# Editing a nanobody against a cyanobacterial OGFr-domain protein

The target was an opioid growth factor receptor (OGFr) conserved domain-containing protein from Cyanobacteriota.

Target sequence: MNALLSFYRGESANPEGRKLEDIWIWQRDRLENVHNYIQWLFPLPEPSRFNATAPLLDEAVIQAFLSNKELRKRLFRSFKLMLDFYGLQCVTSKELGVQISKAANFTSRKPFWLRPMNHNHLRITRILRSLTLLGLSAYSKAFLTCLQELYQEDPKAIDPKTMEFWTKAV

Starting nanobody, numbered sequentially along the chain: QVQLQESGGGLVEAGGSLRLSCLGSGLTSDLTEMGWFRQAPGKEREFVASISTYRDYTNYADSVKGRFTISRDNAKNTVYLQMSSLKPEDTAVYYCAGALWTFRMVWGQGTQVTVSS

Structure prediction before any mutation:
């Protein structure tokens, strides 16, 4: 019955008619220019501030993600989509666990998000919080570590207040 | 915590103009977006306009595009709604709203705007 669970299982579209698996194959221009999909990929329990159609993450959905590995795998697939969009990649190994680093396309993707006052910084806050709440906290921590390293390399690209928000989100 | 206080409401004739102000106080650096909603008697609260605190991204409801302008003054922690070409259907209580970095909403107490025909 819950619209978020149905969406994340691939059983239904969101109110804009978009299915999860279709979003996973969107090109970068569509990911940049379309609004509203990010709230469905990375839901949060807070009411949407200025988007009445955004879903709300309730406790039952949180528990479903925490107890269901297939839902977490699908959330991770959404995370990989956004990592690629930012020019980043996730590597998991038995020795080192989860690590996030620059991908081959980082140089071409950097200008679209890693610059001051960019709206993707709010998307990243949402991603970090949602991953933490929904049972992928190791990935959220790895992403924050990567963001901290990027901040150290180019402090002008990321506002100190933004880094504070990202840190608190994990 | 963040508090929002609206001012500038009142009675105005159709075709007239008003400027609403929303003063933020407290931990206003935690706000990521601010905006205005309105509620007419017997109706649901509806979105009017918003502005990002980090960039000059603005958004407007279709019913107010071209007539209303949202702006901000970061030095004063104030967001303004300039309303022009007012119509009787713009009559409502106007609420300032803000979104925190946690995406929680904070609301002002509201200010009455009444547009007479």

All structures and binding effects here were computed, and only experiments could confirm them.

## The CDR2 and CDR3 loops

Round 1 made the edit Y54L in CDR2, where the binder's Tyr54 lay against the target's Met117 and Phe165. Predicted binding was stronger, and the variant became the running best. Leu54 only grazed Met117, so the contacts did not explain the gain.

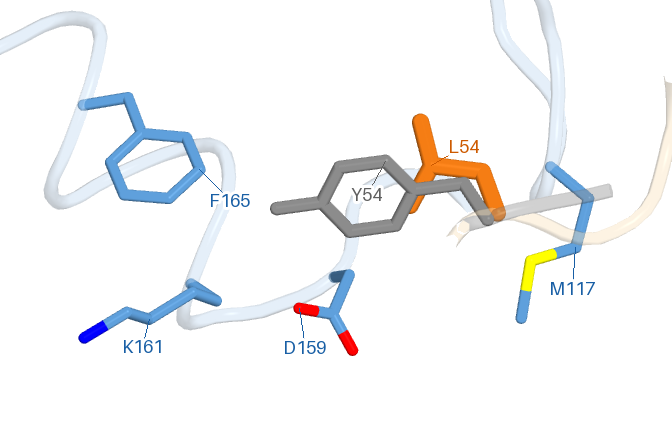
Y54L near the target's Met117, Asp159, Lys161 and Phe165, with the old side chain gray, the new one orange and target residues blue. These views use one predicted model apiece and draw its polar contacts as dashes; the text goes by what most predictions agree on, which may be fewer bonds.

Round 2 tried F103S in CDR3, replacing a ring that rested on the target's Leu44 and Arg126. Predicted binding was about the same, and the running best stood. Ser103 touched the target's Glu46 instead, while the binder's Ser29 settled against target Lys161. The aromatic ring was apparently dispensable in these partly charged surroundings.

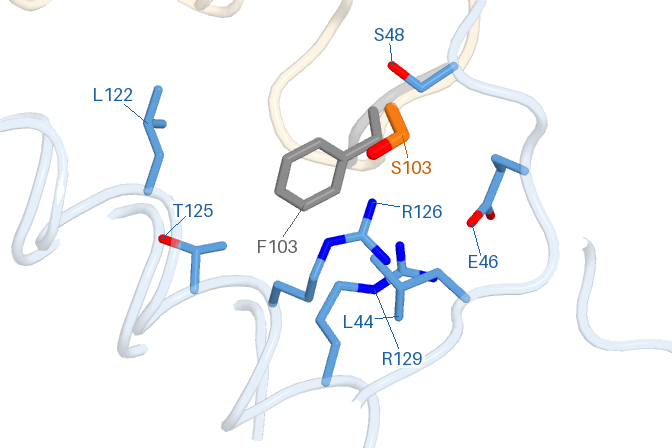
F103S among the target's Leu44, Glu46 and Arg126.

Round 3 combined R55A+Y57M in CDR2. Arg55 had leaned on the target's Met117, and Tyr57 had no consistent partner. By the model, the pair made the nanobody more likely to bind, and both edits were carried forward. Ala55 met the target's Asn118 and His119, Met57 also reached His119, and the binder's Leu54 now touched target Phe165. A smaller, uncharged residue at 55 may have let the loop sit closer, with flexible methionine adapting to the histidine ring, but neither edit was tested alone.

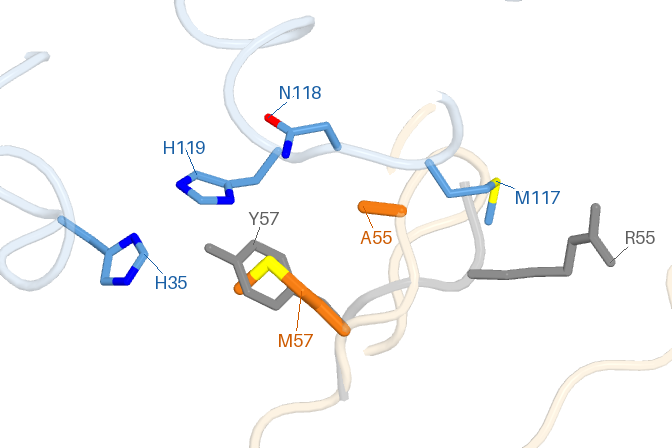
R55A+Y57M beside the target's Met117, Asn118 and His119, with the old binder laid onto the new pose.

Round 4 introduced A55P, where alanine sat against the target's Asn118 and His119. Predicted binding weakened, so Ala55 stayed. Proline kept both contacts and added Met117, but the binder's Leu54 moved from target Phe165 to Met117, and Met57 lost His119. Proline restricts the backbone, and here it probably reshaped the loop at its neighbors' expense.

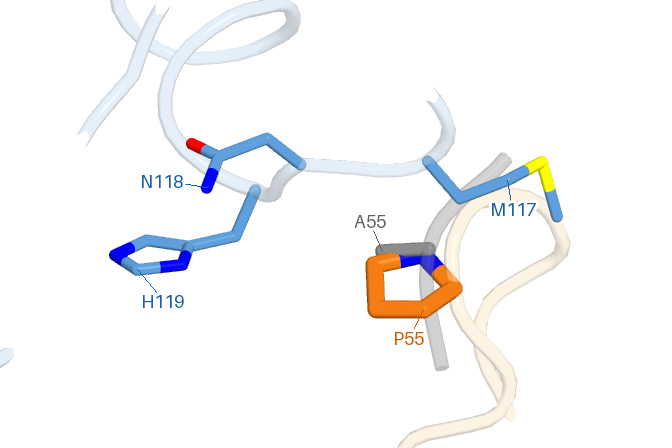
A55P beside the target's Met117, Asn118 and His119.

## CDR1 and the target's Lys161

Round 5 tested S29I. The binder's Ser29 touched the target's Lys161 and formed a hydrogen bond with it. The model rated the variant far less likely to bind, and it was dropped. No reliable pose emerged, so the cause had to be inferred from the old contacts: isoleucine has no hydroxyl to offer the lysine, and it needs more room.

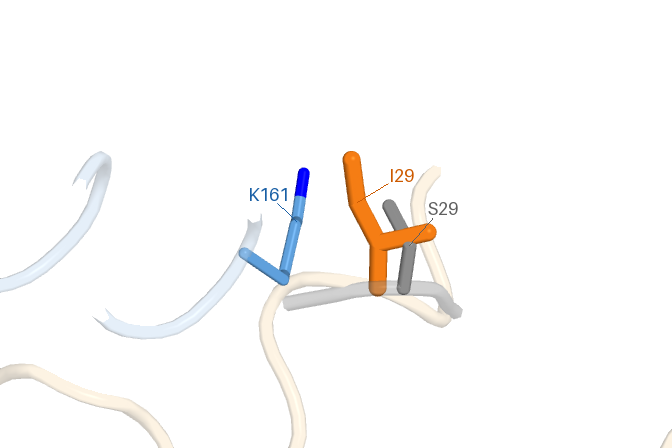
S29I near the target's Lys161, with the variant laid onto the earlier pose.

Round 6 moved next door with D30L. Asp30 formed a salt bridge with the target's Lys161, though it also lay near the similarly charged Glu164. Predicted binding was much weaker, and the aspartate was retained. The model could not place this variant with confidence. Leucine resembles aspartate in shape but has no charge, so losing the salt bridge probably cost more than escaping Glu164 gained.

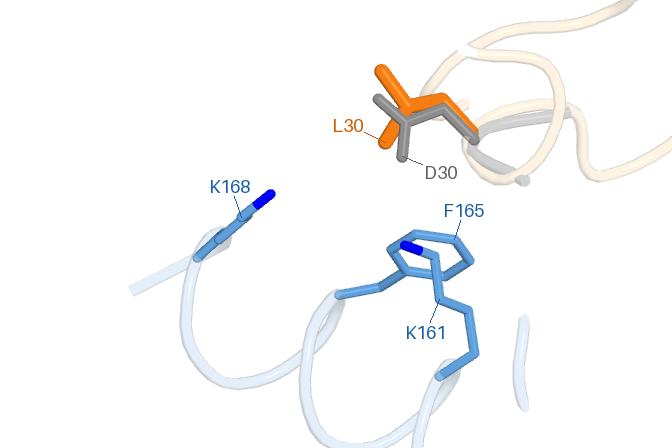
D30L near the target's Lys161, Phe165 and Lys168, with the variant laid onto the earlier pose.

## Along the target's Met117, Phe50 and Leu44

Round 7 made D56V in CDR2, where Asp56 rested on the target's Met117. Predicted binding was essentially unchanged, and the edit was not kept. Val56 held that contact and formed a backbone-to-backbone hydrogen bond with Met117. Such a bond needs no particular side chain, which may be why charged and hydrophobic residues served about equally.

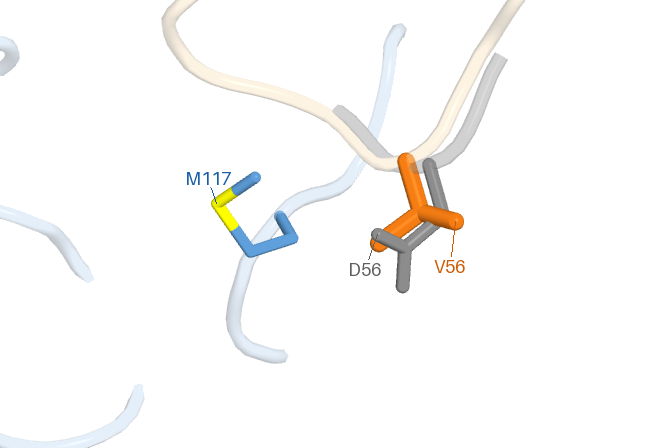
D56V beside the target's Met117.

Round 8 placed A97W at the base of CDR3, where alanine only brushed the target's Phe50. Predicted binding fell sharply, leaving the running best as it was. Trp97 reached the target's Arg49, but the binder's Phe37 and Met105 both lost their contact with Phe50. The bulky indole likely crowded the hydrophobic pocket that received this ring. A residue making little contact can still matter for the space it leaves.

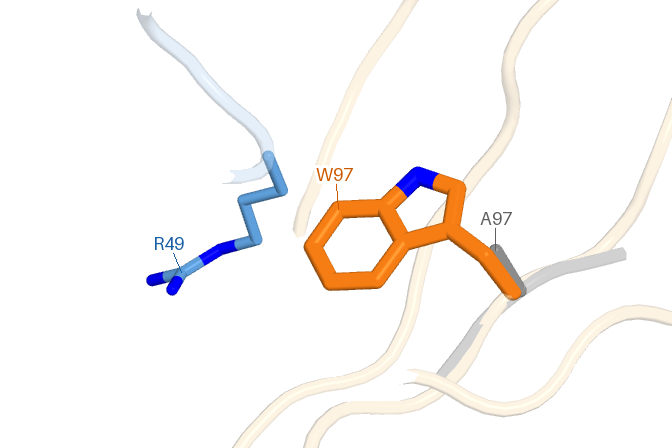
A97W beside the target's Arg49.

Round 9 paired F103H+R104H in CDR3. Phe103 lay against the target's Leu44, Leu122, Thr125 and Arg126, whereas Arg104 made only glancing contact with Glu46. The variant was much less likely to bind, by the model, and was set aside. Its pose was too uncertain to interpret. Because serine had been tolerated at 103, loss of the phenyl ring alone was a poor explanation. Histidine may have fitted badly, or the arginine's charge may have mattered near Glu46.

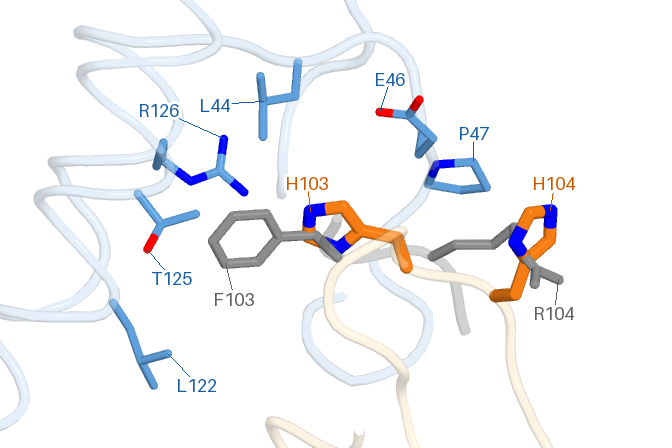
F103H+R104H near the target's Leu44, Glu46, Leu122, Thr125 and Arg126.

Round 10 joined E33Y+L54G. The binder's Glu33 touched the target's Phe50, and Leu54 touched Phe165. Far weaker predicted binding ruled the pair out. There was no dependable pose, and either edit could have been responsible. Tyrosine may have crowded Phe50, while glycine removed the side chain covering Phe165 and probably loosened CDR2.

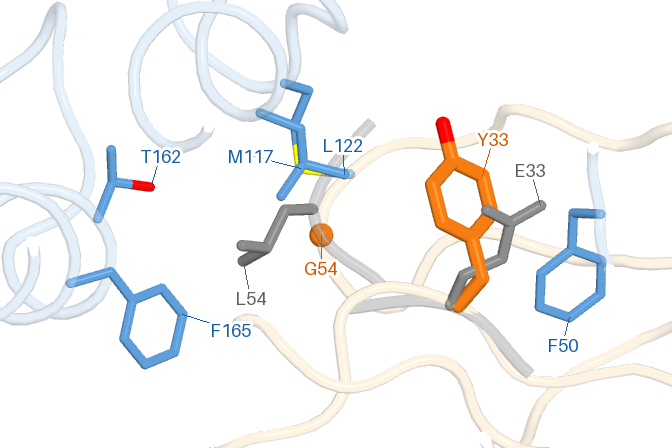
E33Y+L54G near the target's Phe50 and Phe165, with the variant laid onto the earlier pose.

## Facing the target's Arg126, His119 and Phe165

Round 11 tried F103Q, again replacing the ring that lay on the target's Leu44, Leu122, Thr125 and Arg126. Predicted binding grew stronger, making this the running best. Gln103 formed hydrogen bonds with the target's Arg126 and the backbone of Glu46, and it touched Ser48. Glutamine's amide can both donate and accept hydrogen bonds, which plausibly suited this polar site. Phenylalanine could do neither, serine was probably too short to span it, and histidine has a more rigid shape.

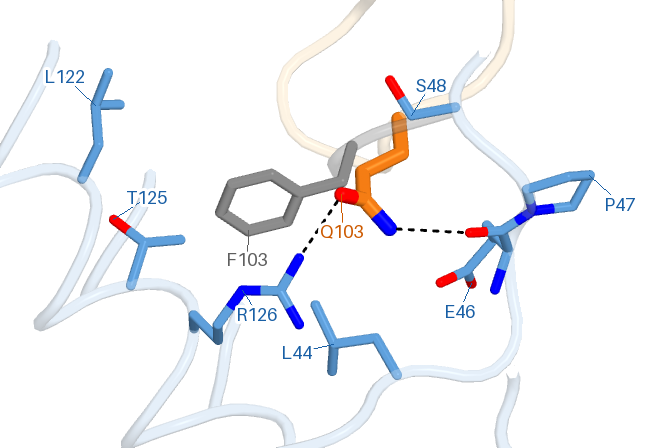
F103Q among the target's Leu44, Glu46, Ser48 and Arg126.

Round 12 made A55N, where the binder's alanine rested on the target's His119. The model judged the variant far less likely to bind, and Ala55 remained. No trustworthy pose was found. Asparagine's larger, polar side chain may have been hard to accommodate so close to the target, consistent with alanine suiting this site better than proline had.

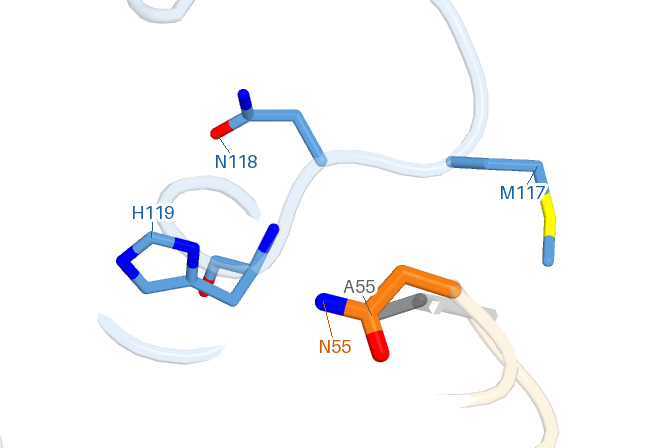
A55N near the target's Met117, Asn118 and His119, with the variant laid onto the earlier pose.

Round 13 applied L54Y, restoring the original residue where leucine touched the target's Phe165. Predicted binding was stronger, and the variant took over as the running best. Tyr54 kept Phe165 and extended to the target's Asp159 and Lys161, although the binder's Gln103 lost its contact with target Ser48. The opposite edit had helped in round 1, when tyrosine lay on Met117 and Phe165. The intervening edits, most plausibly those at 55 and 57, seemed to have given the ring a better seat. A position's preference can depend on its neighbors.

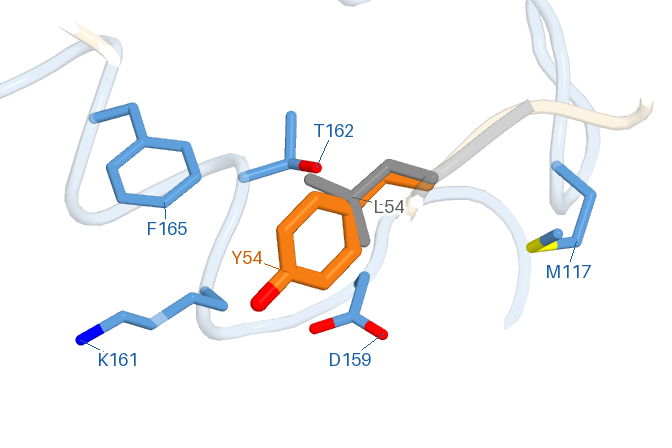
L54Y among the target's Asp159, Lys161 and Phe165.

## Around the target's Phe50, Lys161 and Glu46

Round 14 tested G35S, where the binder's glycine lay just within reach of the target's Phe50. Predicted binding became much weaker, so glycine stayed. The variant had no well-defined pose. Even a small side chain may have intruded on the space for Phe50, echoing the crowding suspected at position 97.

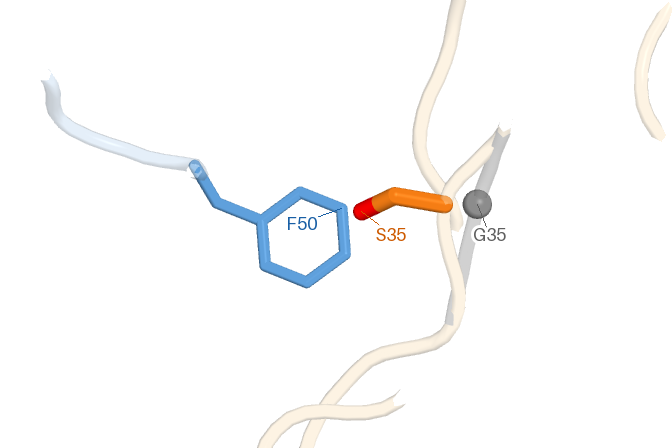
G35S near the target's Phe50, with the variant laid onto the earlier pose.

Round 15 combined D30K+R104S. Asp30 still formed its salt bridge with the target's Lys161, close to Glu164, and Arg104 skimmed Glu46. By the model, binding was far less likely, and neither edit was kept. The pose was again uncertain. Lysine at 30 would turn attraction to Lys161 into repulsion, in keeping with the loss seen for D30L. However, both variants lacking Arg104 had fared badly, so its removal could also have contributed.

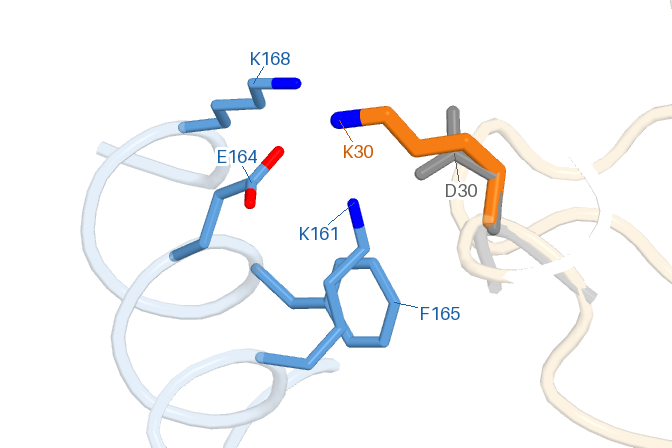
D30K near the target's Lys161, Glu164, Phe165 and Lys168, with the variant laid onto the earlier pose.

## The whole interface

The best design overall came from round 13 and differed from the start by R55A+Y57M+F103Q. Its predicted binding was far stronger than the starting nanobody's, and its interface was modelled with confidence.

Final sequence: QVQLQESGGGLVEAGGSLRLSCLGSGLTSDLTEMGWFRQAPGKEREFVASISTYADMTNYADSVKGRFTISRDNAKNTVYLQMSSLKPEDTAVYYCAGALWTQRMVWGQGTQVTVSS

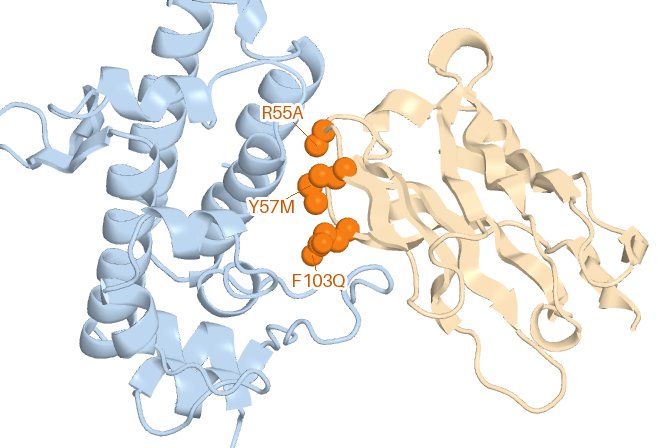
The final complex, with the target pale blue, the binder pale orange and the side chains that differ from the start as orange spheres.

The predictions favored a roomy, largely hydrophobic pocket for the target's Phe50, lined by the binder's Glu33, Phe37, Phe47, Ser50, Ala99 and Met105, with Gly35 and Ala97 kept small. At the target's Lys161, they favored a small hydrogen-bonding residue at binder position 29 and a negative charge at 30.

In CDR2, the preferred combination was Ala55 and Met57 against the target's His119, with Tyr54 across Asp159, Lys161 and Phe165. Position 56 accepted aspartate or valine. In CDR3, the model favored glutamine at 103, hydrogen-bonded to the target's Arg126. The binder's Trp101 lay across the target's helices at Thr125, Arg129, Phe165, Lys168 and Ala169, and the backbone of Thr102 bonded to Arg129, though neither position was edited.

The predictions argued against added bulk around the target's Phe50, hydrophobic replacements at binder positions 29 and 30, and proline or asparagine at 55. Histidine at 103, lysine at 30, tyrosine at 33, glycine at 54 and loss of Arg104 also warranted caution, although each was tested only alongside another edit.